# Reshaping a minibinder against a PTS sugar transporter subunit IIB

The surface our binder covers runs across an exposed strand of the target, the helices beside it and several loops. The target is subunit IIB of a PTS sugar transporter from Lactobacillaceae, and the binder is a 69-residue miniprotein. Every structure here is computed, and every change in binding is a prediction rather than a measurement.

Target sequence: MSIVSLRIDNRLLHGIVATQWAPLITPSRIMVIDNEVADDAMLKNSMRLGKPAGMALSIINESVALDHFSKHMYDSQKVFVIVRHPQIILNMLNSGLEIPSITLGGTVSPDDLNSAIKISSRAYITQAELPIYEAILESGTPIFSQYVPSDKSIDVSTVIKES

Starting binder: DEDLIRRFEEFVEEFIEKNFDKPFDEVVLYYDSGSGRYVVELVKDDKPVEFPESFKQELLRKFLEAERQ

Folding the sequences together gives this model.
């Protein structure tokens, strides 16, 4: 068992994730997988300052993450994965990783709100992203939208079908 | 076992903070079935950190000694 939860969040590891989601999930490891942040020492250092006590933190790119999972390096751990690009999730699934559920937390507001699907007050799916989300859902991995734990959970597949 | 791994990783992170300017991106203790041993993997700037295996084993030994106290 490795991945216990995965969250999509455009701010990656930030306040509500560190203080509300991580304590609820109780992982042994938080894993930020992002190709841009992994190359930015200032962003990595800033994000590491927010690490919850008692949890390990990985801030790595996609290639490193997939390589380390393929080596079974996290098999004894409970890993909470955070991404901002849904393509990374699809690549993880295609590599054979199991992801029990996905939380759609927050996304960047799209330039054209009329062309995007509004899932919740903090989450949109753009037309460009829609095929990626559909492929994830077709794999059998559920996606629920929830910004903070007290929010009502919204089934993303339902919203996509009705839009 | 998960608790022990967590404590070792914290030990390594503290050691790095005391002895180096910047934290590593990832520290992982895991069982490598190929070698039949526990291994420490350290990543900085998307690359494994090249330490001699003797250094990694010494670090593990220091951790285990600290745990006995």
């Amino acid at each position: 068992m490795s991945i216990v939860s995965l969250r999509i969040d455009n701010r990656l590891l930030h306040g509500i994730v560190a203080t509300q989601w991580a304590p609820l999930i109780t992982p042994s490891r938080i894993m930020v997988i992002d190709n841009e942040v992994a190359d930015d020492a200032m962003l990595k250092n800033s994000m590491r300052l927010g690490k919850p006590a008692g949890m390990a933190l990985s801030i790595i790119n996609e290639s490193v993450a997939l390589d380390h999972f393929s080596k079974h390096m996290y098999d004894s751990q409970k890993v909470f994965v955070i991404v901002r690009h849904p393509q990374i999730i699809l690549n993880m699934l295609n590599s054979g990783l199991e992801i029990p559920s996905i939380t759609l937390g927050g996304t960047v507001s799209p330039d054209d709100l009329n062309s995007a699907i509004k899932i919740s007050s903090r989450a949109y799916i753009t037309q460009a992203e829609l095929p990626i989300y559909e492929a994830i859902l077709e794999s059998g991995t559920p996606i629920f939208s929830q910004y903070v734990p007290s929010d009502k959970s919204i089934d993303v597949s339902t919203v996509i079908k009705e839009s | 076992d998960e608790d022990l791994i967590r404590r070792f990783e914290e030990f390594v992170e503290e050691f790095i903070e005391k002895n180096f300017d910047k934290p590593f991106d990832e520290v992982v203790l895991y069982y490598d079935s190929g070698s039949g041993r526990y291994v420490v993997e350290l990543v900085k700037d998307d690359k494994p950190v090249e330490f001699p295996e003797s250094f990694k084993q010494e670090l593990l030994r220091k951790f285990l000694e600290a745990e006995r106290q």

The binder's first strand meets the target's Ile59 backbone to backbone, while its first helix lies over Ser28, Arg29 and Gly54. Each mutant is built from the best design so far and compared with it.

## D46G

With D46G, the modelled interaction gets stronger. The binder's loop residue Asp46 hydrogen-bonds to the target's Asn61, but also sits near the like charge of Asp39. Glycine only grazes Asn61 and Val64. Removing the side chain may relieve crowding as well as repulsion. We carry Gly46 forward.

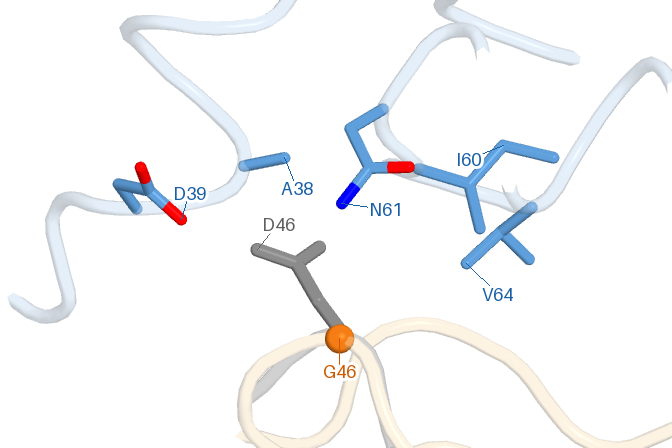
D46G near the target's Asp39, Asn61 and Val64, with the old side chain in gray, the new in orange and target residues in blue. These views use one predicted model apiece and draw its polar contacts as dashes; a bond that most other predictions lack is treated as absent in the text.

## V28K and E41D

Predicted binding is much weaker with V28K and E41D, and the mutant has no reliable placement on the target. On the binder's strands, Val28 had rested against the target's Met73 and Tyr74, while Glu41 touched Met73 and hydrogen-bonded to His68. Lysine may suit that greasy patch poorly, and aspartate may fall short, but we cannot separate the two.

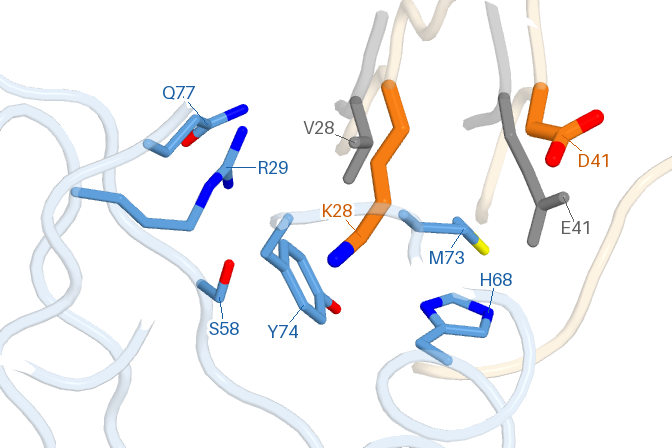
V28K and E41D, laid onto the earlier pose, near the target's His68, Met73 and Tyr74.

## I5M and P23T

Together, I5M and P23T are predicted to strengthen binding greatly. In the binder's first helix, Ile5 only brushes the target's Ser76, and Met5 finds no lasting partner. In the loop, Pro23 lies against the target's Ala41, Lys44 and Asn45. Thr23 keeps Ala41 and adds a backbone hydrogen bond to Lys44, perhaps helped by the loss of proline's constraining ring.

Elsewhere, the binder's Glu13 gains salt bridges to the target's Arg48 and Lys51, while Glu41 loses its bond to His68. Neither substitution is tested alone, and both go forward.

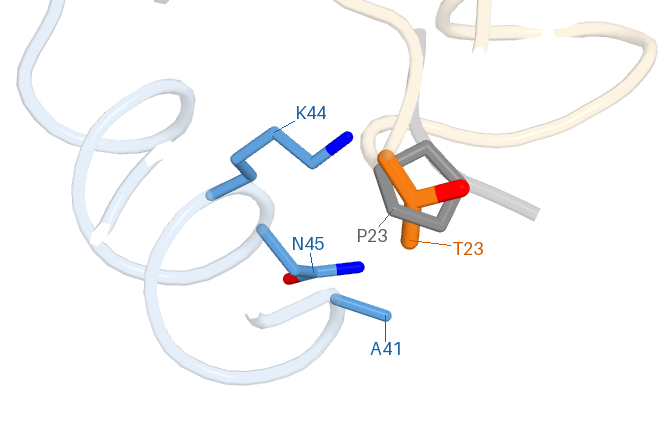
P23T beside the target's Ala41, Lys44 and Asn45.

## R6D, E14R and K22E

Computed binding goes down sharply with R6D, E14R and K22E, and the binder shifts on the target. Its helix residue Arg6 had skimmed the target's Gln77, whereas Asp6 lies against Gly54 and Met55. Position 14 has no stable contact either way. In the binder's loop, Lys22 had leaned on the target's Asn45, Arg48 and Leu49, and Glu22 leaves all three. That lost packing may contribute, though no single substitution can be blamed.

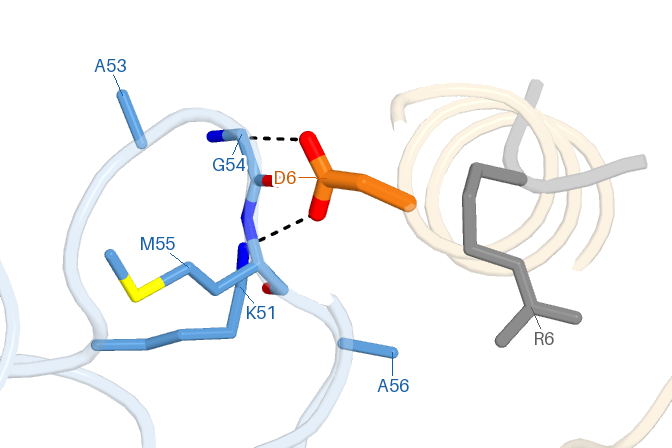
R6D by the target's Gly54 and Met55, with the old binder laid onto the new pose.

## R6D, K22E and F24A

Combining R6D, K22E and F24A makes the modelled interaction far weaker. Neither Asp6 nor Glu22 holds on to the target. The binder's loop residue Phe24 had packed against the target's Arg48 and bonded to it through the backbone, but Ala24 hardly reaches it. The binder's Glu13 loses its bridge to Arg48 too, so a looser grip on this helix is a plausible cause.

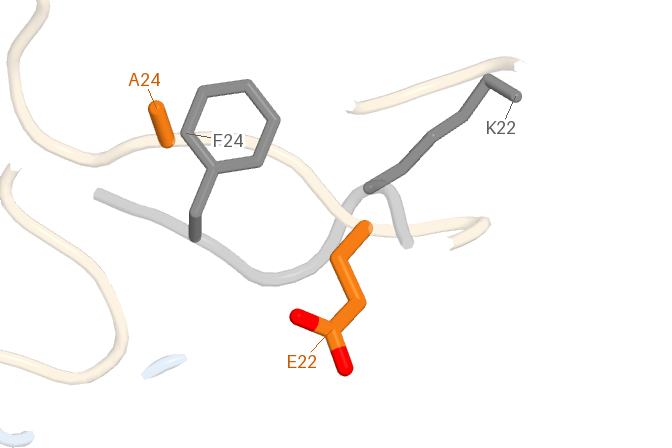
K22E and F24A, with the old binder laid onto the new pose and no target residue close enough to draw.

## E9D, D25F and E26D

For E9D, D25F and E26D, predicted binding is far weaker, with no trustworthy pose. The binder's Glu9, in the helix, and Glu26, in the first strand, had both formed salt bridges with the target's Arg29. Glu26 also hydrogen-bonded to Ser58, His68 and Tyr74, while the binder's Asp25 paired with Lys44. Shortening two acids and removing a third probably dismantles this network, though their individual shares are unknown.

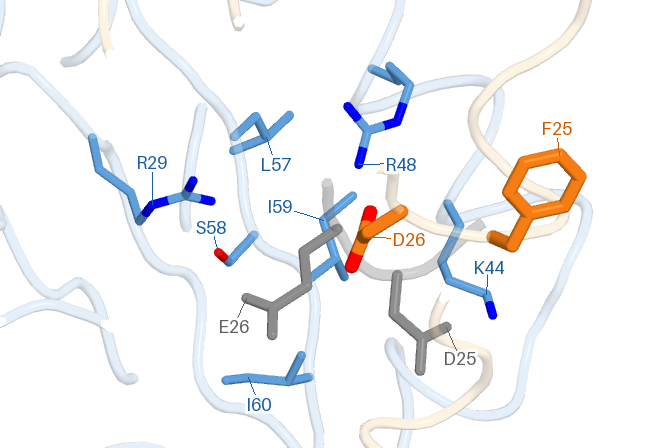
E26D and D25F, laid onto the earlier pose, near the target's Arg29, Lys44 and Ser58.

## E10I, E14R and Y31M

Computed binding goes up with E10I, E14R and Y31M. The binder's helix residue Glu10 had hydrogen-bonded to the backbone of the target's Gly54. Ile10 gives up that bond but packs against both Gly54 and Met55, a reasonable setting for a hydrophobic side chain. Position 14 in the helix and position 31 in the strand make no lasting target contact before or after. Ile10 offers the most visible explanation, but it is not isolated. All three are kept.

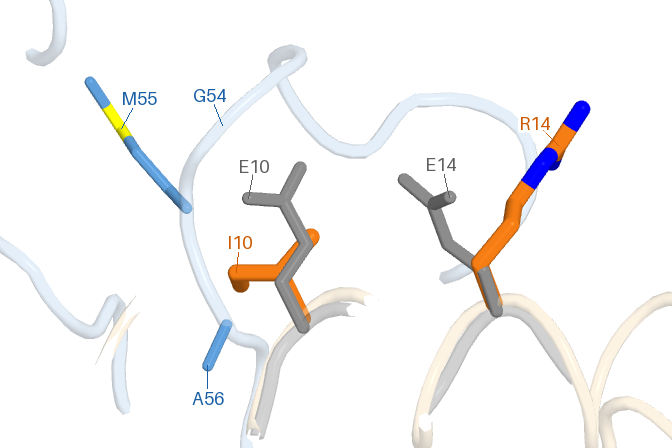
E10I and E14R, with the target's Gly54, Met55 and Ala56.

## L29V

L29V leaves predicted binding essentially unchanged. The binder's strand residue Leu29 only grazes the target's Met73 and Gln77, and valine grazes just Gln77. The binder's Val43 also slips off His68. Position 29 seems peripheral enough to tolerate the smaller side chain, and we stay with leucine.

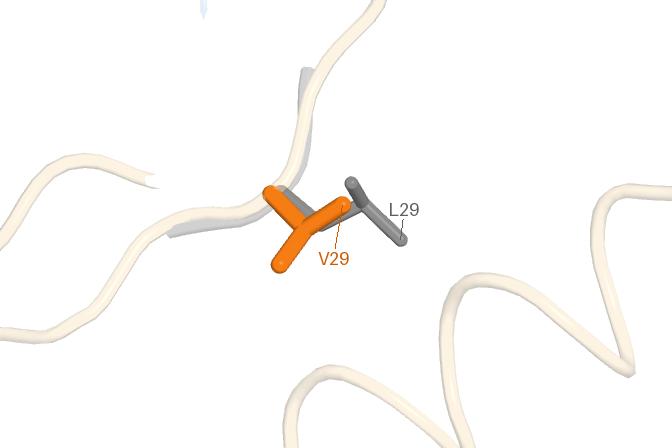
L29V, with no target residue close enough to draw.

## R6D and Y38E

The pair R6D and Y38E is predicted to weaken binding substantially. In the best design so far, Arg6 rests on the target's Ser28 and Gln77, which the shorter aspartate scarcely reaches. Position 38, on the binder's second strand, has no stable target contact in either form. The binder's Glu13 loses both salt bridges, suggesting that one or both substitutions unsettle the helix's placement.

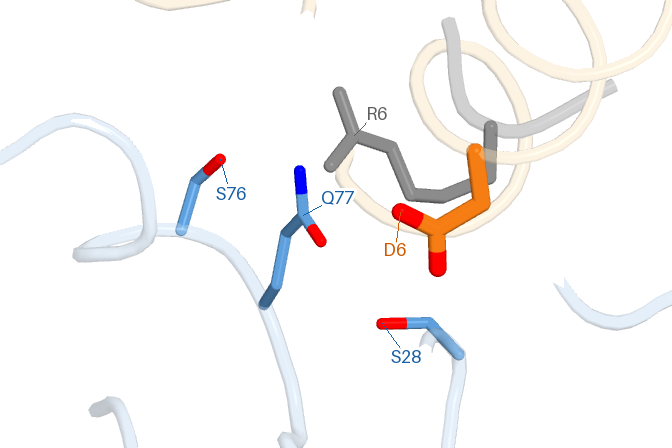
R6D near the target's Ser28, Ser76 and Gln77.

## M5K and S35D

With M5K and S35D, computed binding falls a long way. Lys5 gains a hydrogen bond to the target's Ser76 that Met5 lacks, while the binder's loop position 35 stays out of steady contact. Meanwhile, its Glu13 lets go of the target's Arg48 and Lys51. The new bond may simply be a poor trade for those bridges.

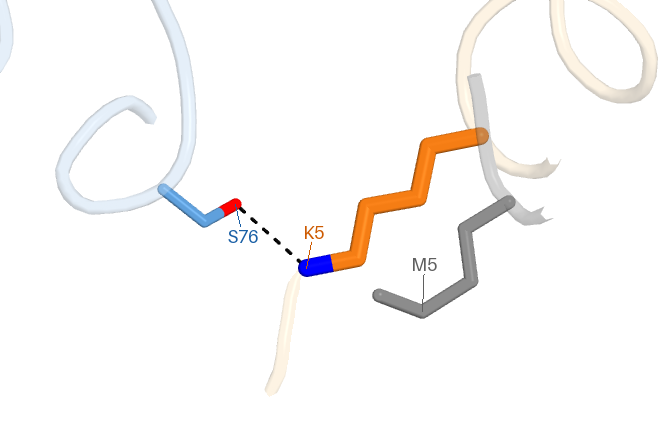
M5K beside the target's Ser76.

## F24A

On its own, F24A makes predicted binding much weaker. Alanine keeps the backbone hydrogen bond to the target's Arg48 but loses the ring's packing against it. The binder's Glu13 also parts from Arg48, and its Ile10 from Met55. An aromatic ring makes a good partner for arginine's flat, charged end, and here it may help position Arg48 for its other contacts.

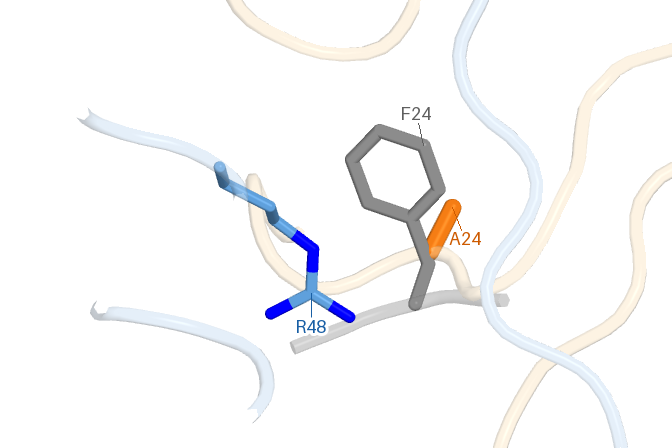
F24A next to the target's Arg48.

## G46N

The modelled interaction gets far weaker with G46N. Where glycine only brushes the target's Val64, asparagine hydrogen-bonds to Asp39 and Asn61, yet the binder's Glu13 loses its salt bridges. Since neutral asparagine and charged aspartate both trail glycine, repulsion cannot be the whole story. This loop may need glycine's small size or backbone freedom.

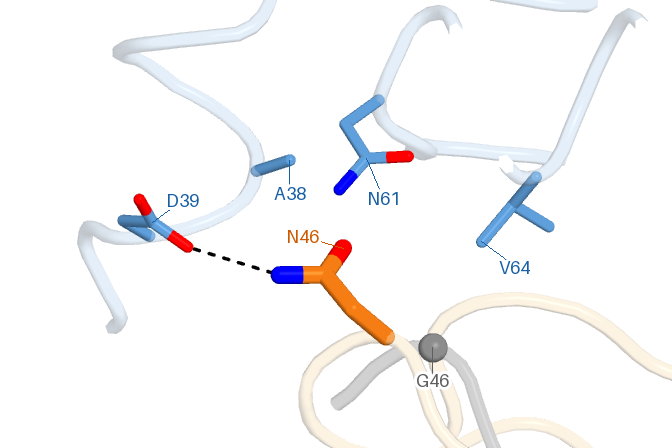
G46N among the target's Ala38, Asp39, Asn61 and Val64.

## K22E, F24A and S33M

Computed binding drops steeply for K22E, F24A and S33M. Glu22 abandons the target's Asn45 and Leu49, and Ala24 retains only its backbone bond to Arg48. The binder's loop position 33 has no lasting partner either way. F24A is already costly alone, so this mutant says little about the other two substitutions.

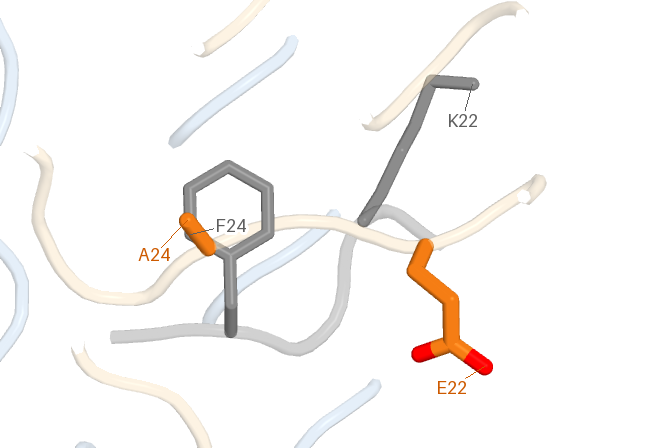
K22E and F24A, with the old binder laid onto the new pose and no target residue near enough to show.

## R6D and K22E

Just R6D and K22E together are predicted to weaken binding greatly. The binder loses Arg6's packing on the target's Ser28 and Gln77, and Lys22's on Asn45 and Leu49. Both original residues pack rather than form salt bridges, so their length may matter as much as their charge. We still cannot divide the effect between them.

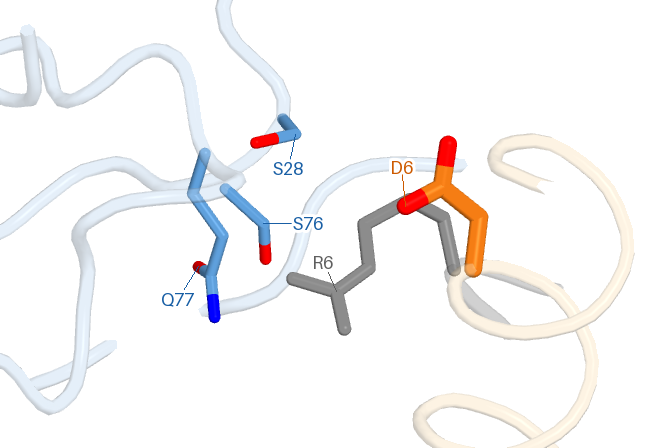
R6D with the target's Ser28, Ser76 and Gln77.

## E9T

Predicted binding is far weaker after E9T. The binder's Glu9 forms a salt bridge with the target's Arg29 and a hydrogen bond with Gln77. Threonine, short and neutral, makes neither and settles against Ala56, while the binder's Glu13 loses its bridge to Arg48. Glutamate's reach and charge appear to anchor this helix.

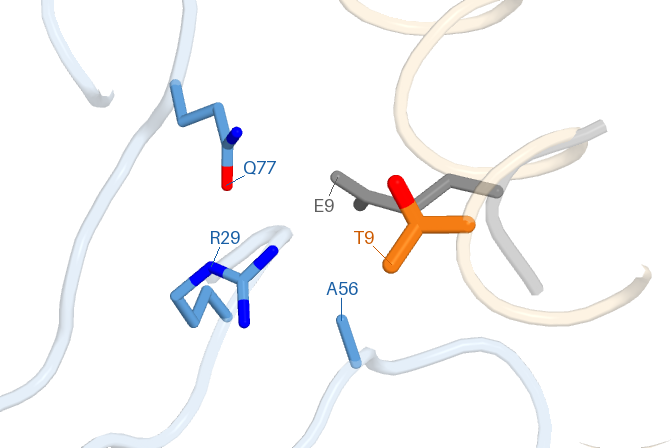
E9T near the target's Arg29, Ala56 and Gln77.

## E17A

E17A sends computed binding down markedly. Farther along the same helix, the binder's Glu17 bridges to both Arg48 and Lys51 of the target. Alanine makes no lasting contact, and the neighbouring Glu13 loses Arg48 too. The two glutamates probably work together to hold this positive patch.

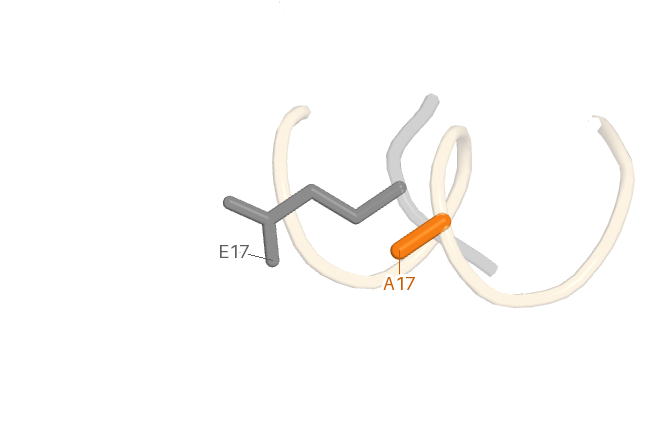
E17A, with the old binder laid onto the new pose and no target residue within drawing range.

## R6L

With R6L, the modelled interaction gets weaker. Leucine still packs on the target's Ser28 but no longer on Gln77, and the binder's Glu13 comes away from Ala56. Arginine's longer, polar side chain seems better able to span this site, which also fits the mutants carrying Asp6.

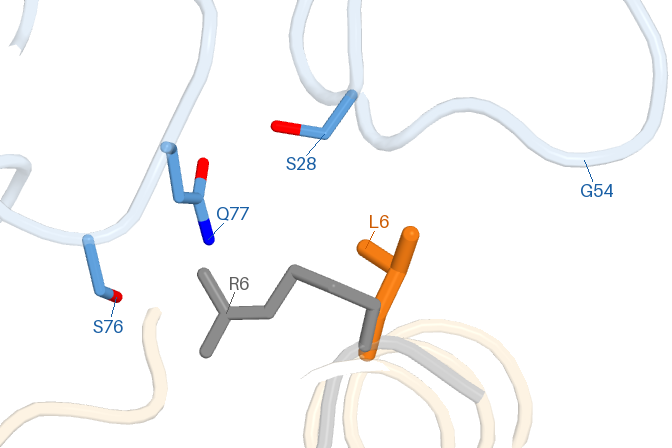
R6L near the target's Ser28, Gly54, Ser76 and Gln77.

## What this target wants

The best design overall carries I5M, E10I, E14R, P23T, Y31M and D46G. Its modelled interface is confident, and its predicted binding is much stronger than the starting design's.

Final binder: DEDLMRRFEIFVERFIEKNFDKTFDEVVLYMDSGSGRYVVELVKDGKPVEFPESFKQELLRKFLEAERQ

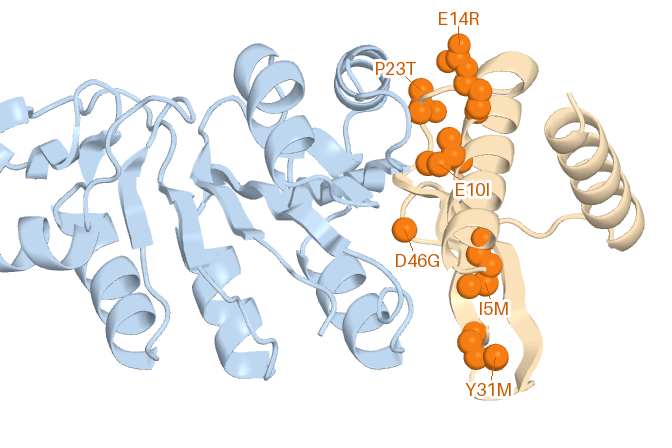
The whole final complex, with the target in pale blue, the binder in pale orange and the changed side chains as orange spheres.

The predictions favor long acidic side chains facing the target's positive residues: the binder's Glu9 against Arg29, and Glu13 and Glu17 against Arg48 and Lys51. Glu13 is never substituted, but its contacts fade in many mutants with weaker predicted binding. They also favor an aromatic ring at binder position 24, arginine at 6 and glycine at 46.

Less direct evidence, from grouped substitutions, supports the binder's Asp25 against Lys44, Glu26 against Arg29 and its polar neighbours, and Lys22 and Thr23 along the target's helix. The same goes for hydrophobic Ile10 by Met55 and Val28 by Met73 and Tyr74.

In these models, the moves to avoid are shortening or neutralizing the interface acids, trimming Phe24, putting aspartate or asparagine at position 46, and accepting a new hydrogen bond at the edge when it costs the salt bridges to Arg48 and Lys51.